# Editing a nanobody against peptide deformylase

A lone tryptophan sits among the charged and aromatic side chains of this site on peptide deformylase from Candidatus Shapirobacteria. All structures and outcomes here are computed predictions, untested by experiment.

Target: MFFSKMIKLAMRSEIVMFPNKILRAKTKRIERVDEKLLEEIRKLKKILEESENGAGLAATQIGISKSFLGIKDKGEVKILINPIMEASFGEKVYPKIISEGGGESDFLEGCLSFPDLYGTVKRFLKIKVSWEEVKNKKLETRHETLEGFEAIVWQHEEDHLRGVLFVDHIKEEGGKFYYWKDKEKIKVDVNEILVKEK

Starting nanobody: QVQLVESGGGLVQAGGSLRLSCAASGSRFSVYAMGWYRQAPGKQREVVATSSRGSPPDYADSVKGRFTISRDNDKNTVDLQMNNLKPEDTADYYCRAVFKYRDFGLVEYWGQGTQVTVSS

A model of the two together, with the target as the first chain:
């Protein structure tokens, strides 16, 4: 039996919302695979798999202070344990969306922990990363070069593991920040959101 | 990525009708929230009609009963049927597509627009 609206409501209840303190946790490296870790990974994977439009999710967003995240690509969720940025290429830029015939617009970054809030964040558009995967109950290292949207998602989710939130970048960089209401963007001062912390 | 191309604008007498069409490229058309917007000279861009998945169409008060938005996911088009046109409807009309990532971001695309002029 399919409960599209009920599934969306269940996802909201499982996701940690700003200003919950767990979002500021600085996670530690995972050194061993145990049954609790495997259960936590399955939980994150299920939440992200059930999201039709989800791109990524960090462990702290589901209340887990451990160094792992998930990225959804082409319908498949990949779990990245102990992710590391090994190299970045070029400068951080505000990503742009360019439509033939429609002009240029900003890519507006958002976060499930900040419902209906979006803003511009400088990101590298090309990075080289490593992470660990569980294979045969052990951790094995992988490497990949990420570009474009995937690079942006990786940086967003990895920030969470260091207690860094996208609104922090907006404040520091003077980026644009909006509340999405009734299919319109309403300009918001990011400090109005940050003041709610504490 | 989505590319939007509007067509169907032109000059029409008050009381007349026009049909605007927005052709969208891309395999993900069915997941986008689509809308028609307009901008009259010297005014801010305003919403005219929207078509979102799982919701009935919504209209600006000034066009209710006169304009009809329709969506064809097989042809990747969103049309705006404009009846009983008034000089106040004179504007550039824009098609917009938006896709919300619940846990990441917002992607918004605009067409170049098509001009509608309603003469009295």
């Amino acid at each position: 039996m399919f409960f599209s609206k009920m599934i969306k409501l269940a996802m909201r209840s499982e996701i940690v919302m700003f200003p919950n303190k767990i979002l500021r946790a600085k996670t530690k490296r995972i050194e061993r695979v145990d049954e609790k870790l495997l259960e936590e990974i399955r939980k994150l994977k299920k939440i992200l798999e059930e999201s039709e439009n989800g791109a990524g999710l960090a462990a702290t967003q589901i209340g887990i202070s451990k160094s792992f995240l998930g990225i959804k690509d082409k319908g498949e969720v990949k779990i990245l344990i102990n992710p590391i940025m090994e190299a970045s290429f070029g400068e951080k830029v505000y990503p742009k969306i360019i439509s033939e015939g429609g002009g240029e617009s900003d890519f507006l970054e958002g976060c499930l922990s900040f419902p209906d809030l979006y803003g511009t964040v400088k990101r590298f558009l090309k990075i080289k990363v490593s992470w660990e995967e569980v294979k045969n109950k052990k951790l094995e290292t992988r490497h990949e070069t990420l570009e474009g949207f995937e690079a942006i998602v990786w940086q967003h989710e990895e920030d969470h593991l260091r207690g860094v939130l996208f609104v922090d970048h907006i404040k520091e960089e003077g980026g644009k920040f909006y509340y999405w209401k009734d299919k319109e963007k309403i300009k918001v001062d990011v400090n109005e959101i940050l003041v709610k912390e504490k | 990525q989505v590319q939007l191309v509007e067509s169907g604008g032109g000059l029409v007498q008050a009381g007349g009708s026009l049909r605007l069409s927005c052709a969208a490229s891309g395999s993900r058309f069915s997941v986008y929230a689509m809308g028609w917007y307009r901008q009259a000279p010297g005014k801010q861009r305003e919403v005219v009609a929207t078509s979102s998945r799982g919701s009935p169409p919504d209209y600006a008060d000034s066009v209710k009963g006169r304009f009809t938005i329709s969506r064809d996911n097989d042809k990747n088009t969103v049309d705006l049927q404009m009846n009983n046109l008034k000089p106040e409807d004179t504007a550039d009309y824009y098609c917009r597509a938006v896709f919300k990532y619940r846990d990441f971001g917002l992607v918004e695309y605009w067409g170049q627009g098509t001009q509608v002029t309603v003469s009295s």

Numbering is sequential along each chain. Edits are always in the binder, and each variant is compared with the parent sequence, the best design so far.

## Leu106→Met

Q: The starting design has no reliable pose, so CDR3's Leu106 has no assignable partners. Does Leu106→Met leave predicted binding better or worse?

A: Worse. The pose remains unresolved, so contacts cannot say why.

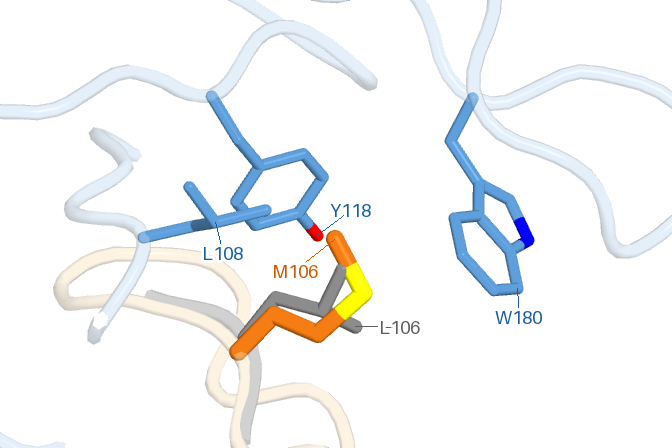
Leu106→Met, with the old side chain gray, the new one orange, and target Leu108, Tyr118 and Trp180 blue. These views use one predicted model apiece and draw its polar contacts as dashes; the text follows the consensus of the predictions, so the two can differ.

## Asp103→Val

Q: Asp103 in CDR3 also lacks defined partners. Is predicted binding lost with Asp103→Val?

A: Yes, it declines. No dependable pose emerges to explain it.

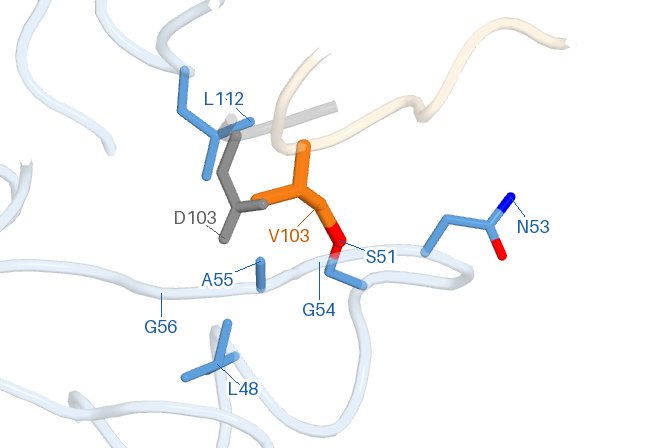
Asp103→Val with target Asn53, Ala55 and Leu112.

## Tyr101→Leu, Asp103→Met

Q: Before I order Tyr101→Leu with Asp103→Met, at CDR3 positions without established contacts, do they hurt predicted binding?

A: Yes, it suffers. Docking stays uncertain, leaving the cause open.

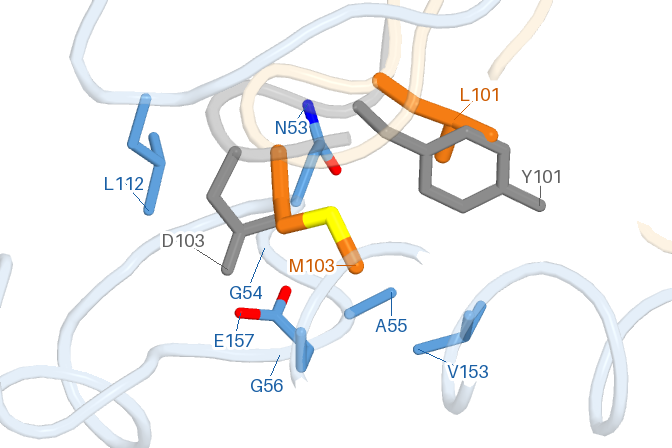
Tyr101→Leu and Asp103→Met with target Asn53, Leu112 and Val153.

## Ala33→Leu, Ser55→Glu

Q: Ala33 in CDR1 and Ser55 in CDR2 have no defined contacts. Should Ala33→Leu with Ser55→Glu bind worse?

A: No, it is predicted to bind far better and becomes the parent sequence. A credible pose appears: Leu33 rests against target Trp180 and Lys183, while Glu55 salt-bridges that lysine. Added nonpolar surface and complementary charge may both help.

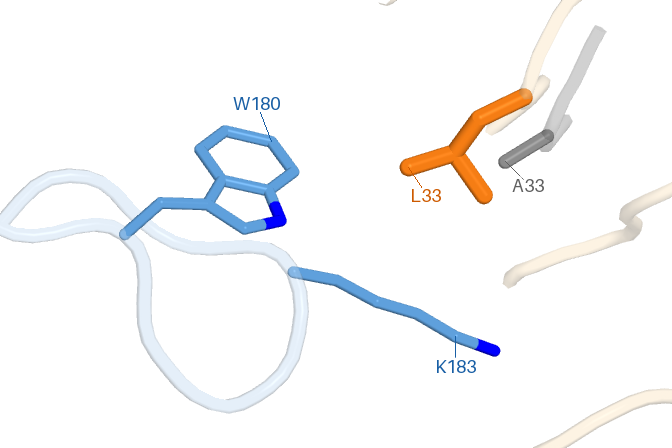
Ala33→Leu with target Trp180 and Lys183.

## Asp58→Glu, Arg96→Asn, Leu106→Pro

Q: CDR2's Asp58 grazes target Lys183. CDR3's Arg96 bonds to that lysine's backbone and salt-bridges target Glu184. Leu106 pairs backbones with target Leu108 and contacts target Tyr118 and Trp180. Do Asp58→Glu, Arg96→Asn and Leu106→Pro make predicted binding better or worse?

A: Far worse, with no reliable pose. Asparagine lacks arginine's charge and proline lacks a backbone NH; either could contribute.

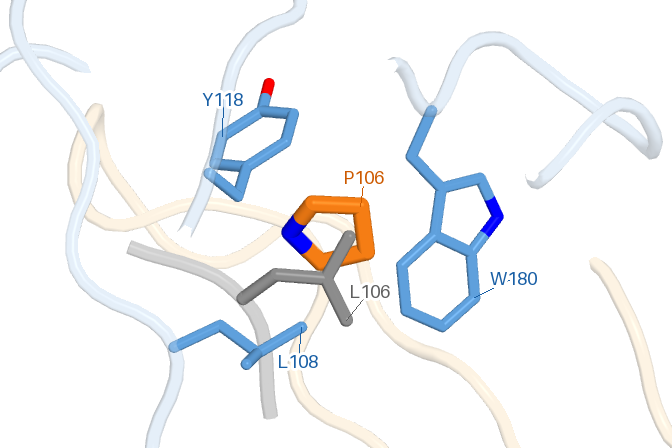
Leu106→Pro with target Leu108, Tyr118 and Trp180.

## Glu55→Thr, Arg96→Glu, Asp103→Phe

Q: Glu55 and Arg96 salt-bridge target Lys183 and Glu184; Asp103 touches target Cys111 and Leu112. Is predicted binding lost with Glu55→Thr, Arg96→Glu and Asp103→Phe?

A: Yes, it declines. The pose shifts, Phe103 meets target Asn53, and both salt bridges vanish, probably outweighing the contacts gained.

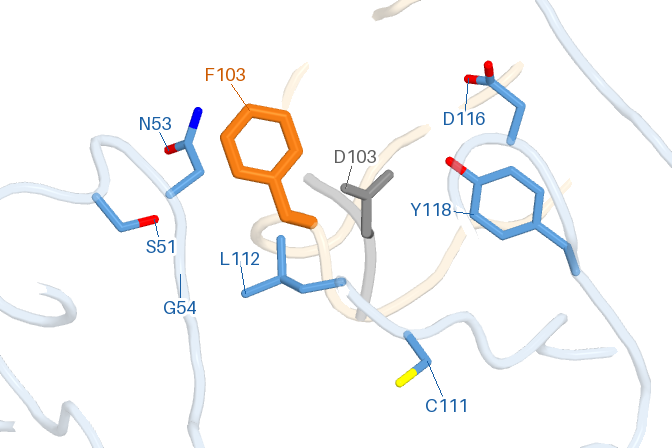
Asp103→Phe with target Asn53, Cys111 and Leu112.

## Tyr101→Arg, Gly105→Asp

Q: Tyr101 lies against target Phe149, and CDR3's Gly105 skims the target's Phe107–Gly110 loop. Do Tyr101→Arg and Gly105→Asp hurt predicted binding?

A: Yes, it suffers. Arg101 touches target Asn53 and Phe149, while Asp105 meets target Phe107, which binder Val107 releases. Charges may suit these aromatic neighbors poorly.

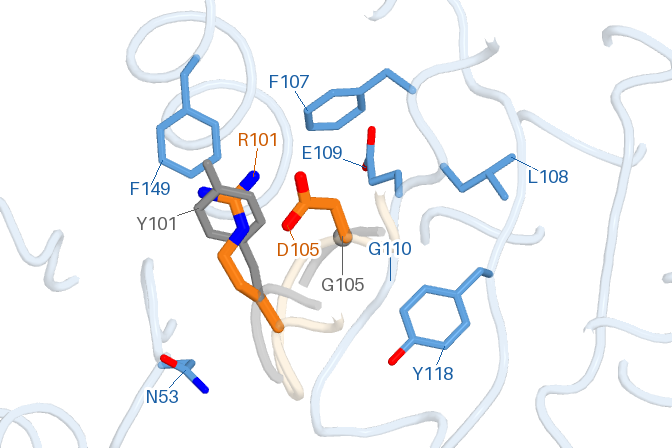
Tyr101→Arg and Gly105→Asp with target Asn53, Phe107 and Phe149.

## Arg96→Asn, Asp103→Leu

Q: Arg96 holds target Lys183 and Glu184, and Asp103 pairs backbones with target Cys111. Should Arg96→Asn with Asp103→Leu bind worse?

A: Yes, far worse in the prediction, without a trustworthy pose. Every replacement of Arg96 accompanies a decline, suggesting it matters, though none is tested alone.

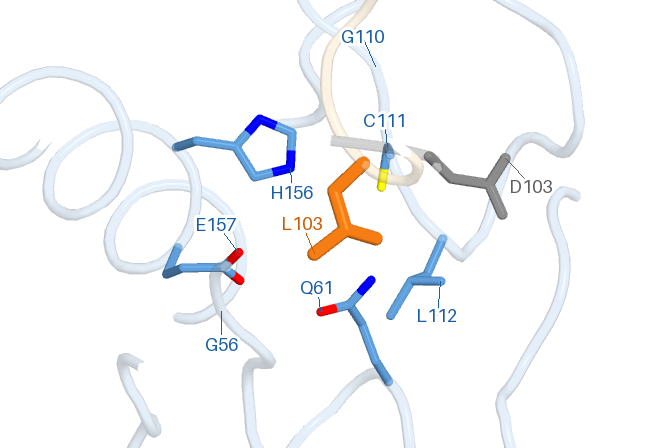
Asp103→Leu laid onto the earlier pose, with target Cys111, Leu112 and His156.

## Leu33→Asn, Phe104→Trp, Glu108→Asp

Q: Leu33 touches target Trp180 and Lys183. In CDR3, Phe104 nestles among target Phe107, Phe149, Ile152, Val153 and His156, while Glu108 salt-bridges target Lys185. Do Leu33→Asn, Phe104→Trp and Glu108→Asp leave predicted binding better or worse?

A: Far worse, and the pose becomes uncertain. Tryptophan may crowd the pocket, and asparagine sacrifices nonpolar contact.

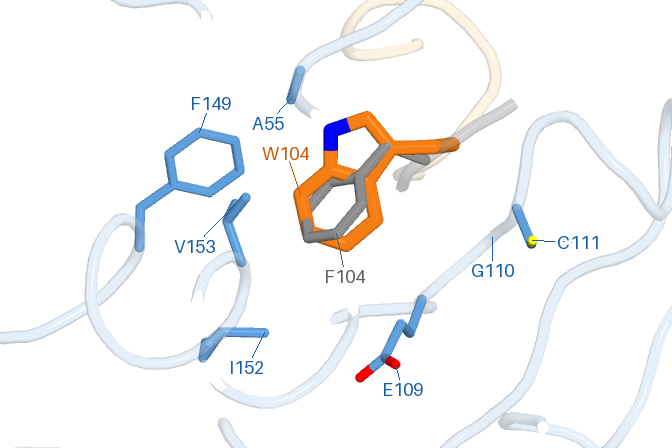
Phe104→Trp with target Phe149, Ile152 and Val153.

## Leu33→Trp, Asp58→Gln, Phe104→Thr

Q: Leu33 and, faintly, Asp58 touch target Lys183; Phe104 occupies its pocket. Is predicted binding lost with Leu33→Trp, Asp58→Gln and Phe104→Thr?

A: Yes, it falls sharply, leaving no dependable pose. Threonine may underfill the pocket, though the other edits could share responsibility.

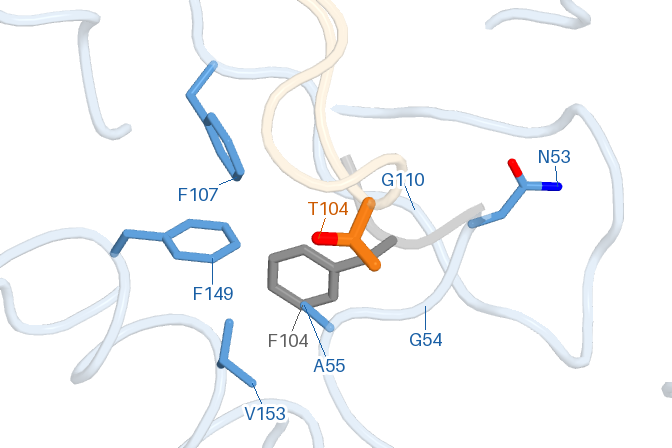
Phe104→Thr with target Phe107, Phe149 and Val153.

## Arg28→Glu

Q: Arg28 in CDR1 makes no lasting target contact. Before I order Arg28→Glu, does it hurt predicted binding?

A: No, it helps greatly, giving a new parent sequence. Glu28 only brushes target Phe149, which hardly explains the gain, but the pose shifts. Binder Val2 and Phe29 reach target Ile97, and Gln3 hydrogen-bonds to target Glu100, while Lys100 leaves target Asp116 and Tyr118. The charge reversal may favor this placement indirectly.

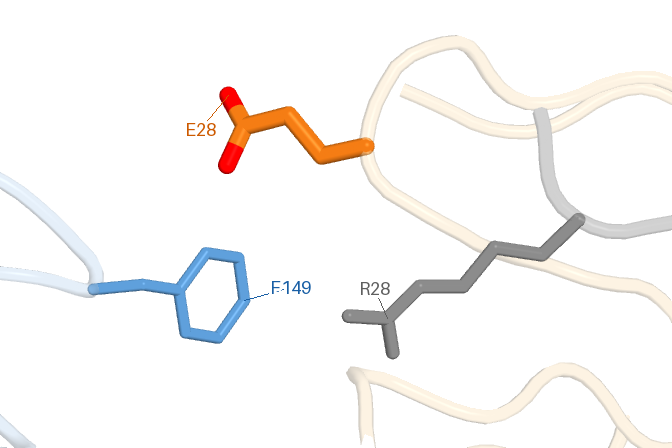
Arg28→Glu with target Phe149, the old binder laid onto the new pose.

## Arg102→Ser, Phe104→Val

Q: CDR3's Arg102 contacts target Asn53, Ala55 and the Lys72 backbone; Phe104 remains in its pocket. Should Arg102→Ser with Phe104→Val bind worse?

A: Yes, it is expected to bind far worse. Ser102 makes only glancing contacts. Val104 keeps the backbone bond to target Gly110 but loses target Phe107, Ile152 and His156. Both side chains are probably too short.

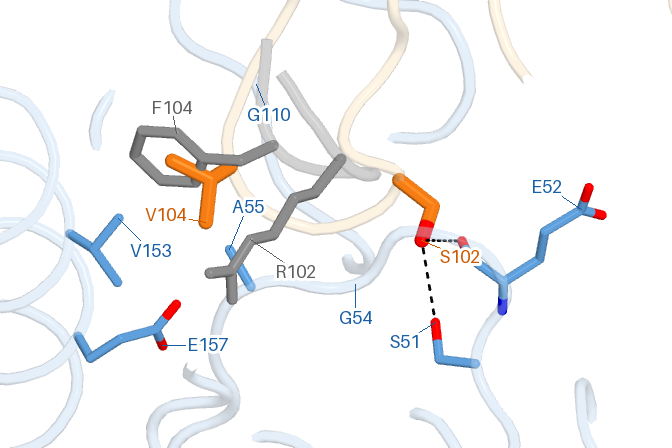
Arg102→Ser and Phe104→Val with target Ala55, Gly110 and Val153.

## Lys100→Leu, Leu106→Met, Glu108→Asp

Q: CDR3's Lys100 has no steady partner. Leu106 touches target Leu108, Tyr118 and Trp180, and Glu108 bonds to target Ser105 and Lys185. Do Lys100→Leu, Leu106→Met and Glu108→Asp make predicted binding better or worse?

A: Better, and all three carry forward. Leu100, Met106 and binder Tyr32 now meet target Phe3, while Asp108 retains the salt bridge. This nonpolar cluster plausibly helps. Met106 alone fares worse in the starting design, so context may matter.

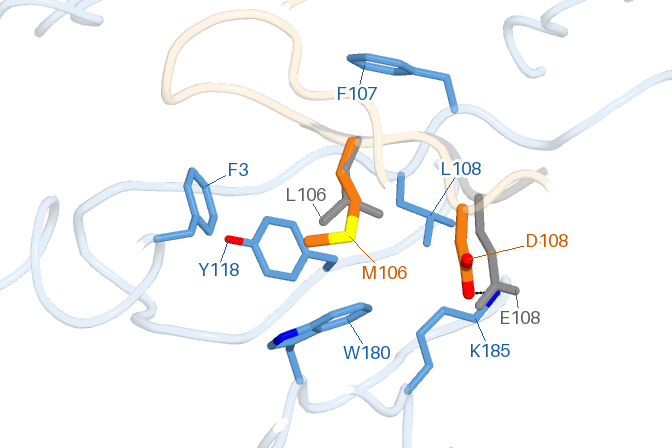
Leu106→Met and Glu108→Asp with target Phe3, Trp180 and Lys185.

## Arg102→Lys

Q: Arg102 touches target Ala55 and hydrogen-bonds to the target's Lys72 backbone. Is predicted binding lost with Arg102→Lys?

A: No, it is about equal, and the parent sequence stays. Lys102 keeps both contacts and salt-bridges target Asp73, though Leu100 loses target Phe3. Either long, positive side chain seems adequate.

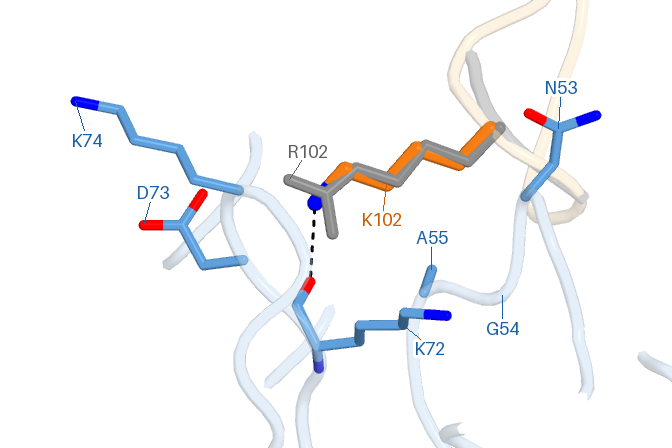
Arg102→Lys with target Ala55, Lys72 and Asp73.

## Pro56→Ser, Arg102→Lys

Q: Pro56 in CDR2 has no stable contact, while Arg102 reaches target Ala55 and Lys72. Do Pro56→Ser and Arg102→Lys hurt predicted binding?

A: No, they are essentially neutral and are not kept. Ser56 also finds no partner. Lys102 preserves arginine's contacts without the bridge to target Asp73, so that bridge looks unreliable.

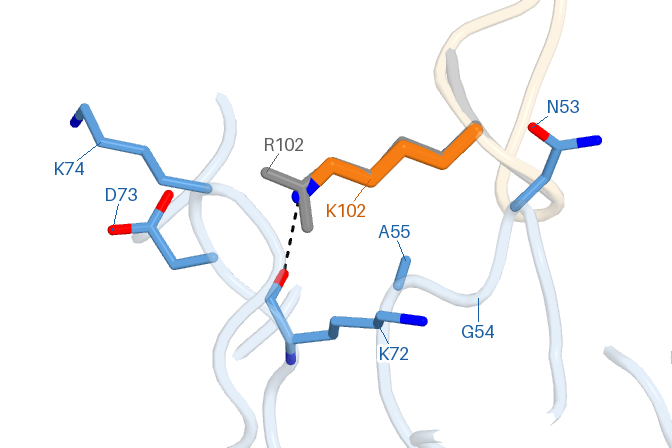
Arg102→Lys with target Ala55, Lys72 and Asp73.

## Tyr101→Gln, Asp103→Thr, Val107→Gln

Q: Tyr101 contacts target Phe107 and Phe149, Asp103 bonds to target Asn53 and Ala55, and CDR3's Val107 touches target Ile97 and Phe107. Should Tyr101→Gln, Asp103→Thr and Val107→Gln bind worse?

A: Yes, far worse in the prediction, with no credible pose. Polar glutamines probably cover this hydrophobic patch poorly, though Thr103 may contribute.

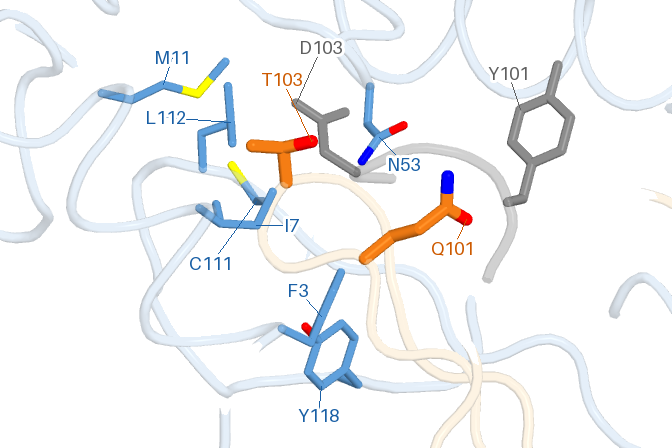
Tyr101→Gln and Asp103→Thr laid onto the earlier pose, with target Phe3, Asn53 and Tyr118.

## Tyr32→His, Asp103→Gly, Phe104→Asn

Q: CDR1's Tyr32 rests on target Phe2 and Phe3, Asp103 grips the target's Asn53–Ala55 loop, and Phe104 fills its pocket. Do Tyr32→His, Asp103→Gly and Phe104→Asn leave predicted binding better or worse?

A: Far worse. His32 merely grazes target Trp180, and Gly103 scarcely touches the loop. Asn104 hydrogen-bonds to target Glu157, apparently too little to replace the lost aromatic packing.

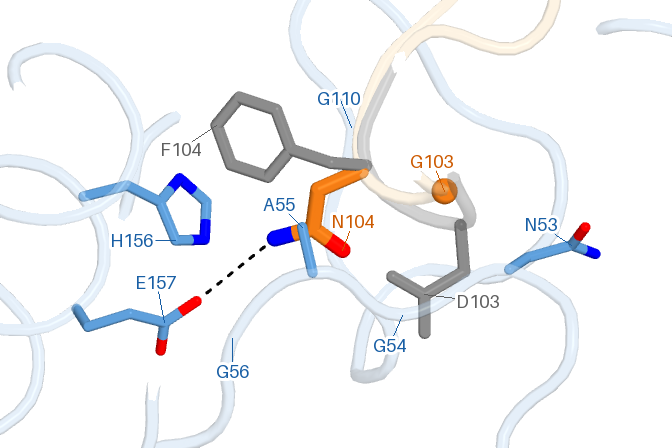
Asp103→Gly and Phe104→Asn with target Asn53, Ala55 and Glu157.

## What the target wants

The best design carries Arg28→Glu, Ala33→Leu, Ser55→Glu, Lys100→Leu, Leu106→Met and Glu108→Asp, and is predicted to bind far better than the start.

Final nanobody: QVQLVESGGGLVQAGGSLRLSCAASGSEFSVYLMGWYRQAPGKQREVVATSSRGEPPDYADSVKGRFTISRDNDKNTVDLQMNNLKPEDTADYYCRAVFLYRDFGMVDYWGQGTQVTVSS

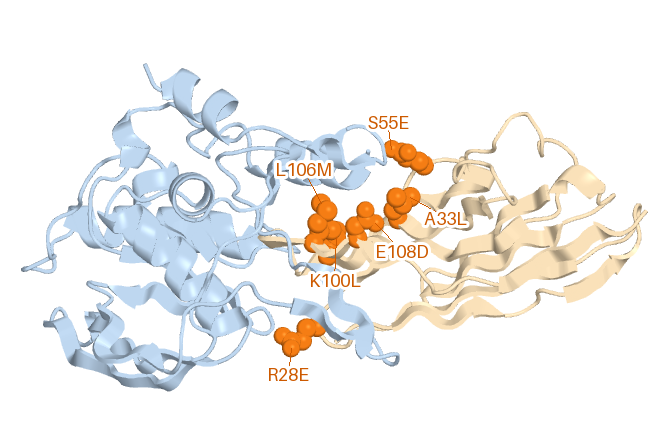
The final complex, with the target pale blue, the binder pale orange and changed side chains as orange spheres.

The predictions favor a largely hydrophobic CDR3: Phe104 in the pocket by target Ile152, Val153 and His156; Tyr101 and Val107 around target Phe107; and Leu100 and Met106 joining Tyr32 on target Phe3. Backbone bonds from binder positions 103, 104 and 106 secure the loop.

Around this core, they favor arginine at 96, arginine or lysine at 102, aspartate at 103 and an acid at 108 facing target Lys185. Binder Leu33, Thr50 and Asp58 surround target Lys183, while Glu55 now rests on target Phe2. Glutamate at 28 gives the only gain isolated to one edit.

The predictions disfavor resizing Phe104, making the hydrophobic contacts polar, replacing Arg96 or putting proline at 106, although each of these warnings rests on combined edits.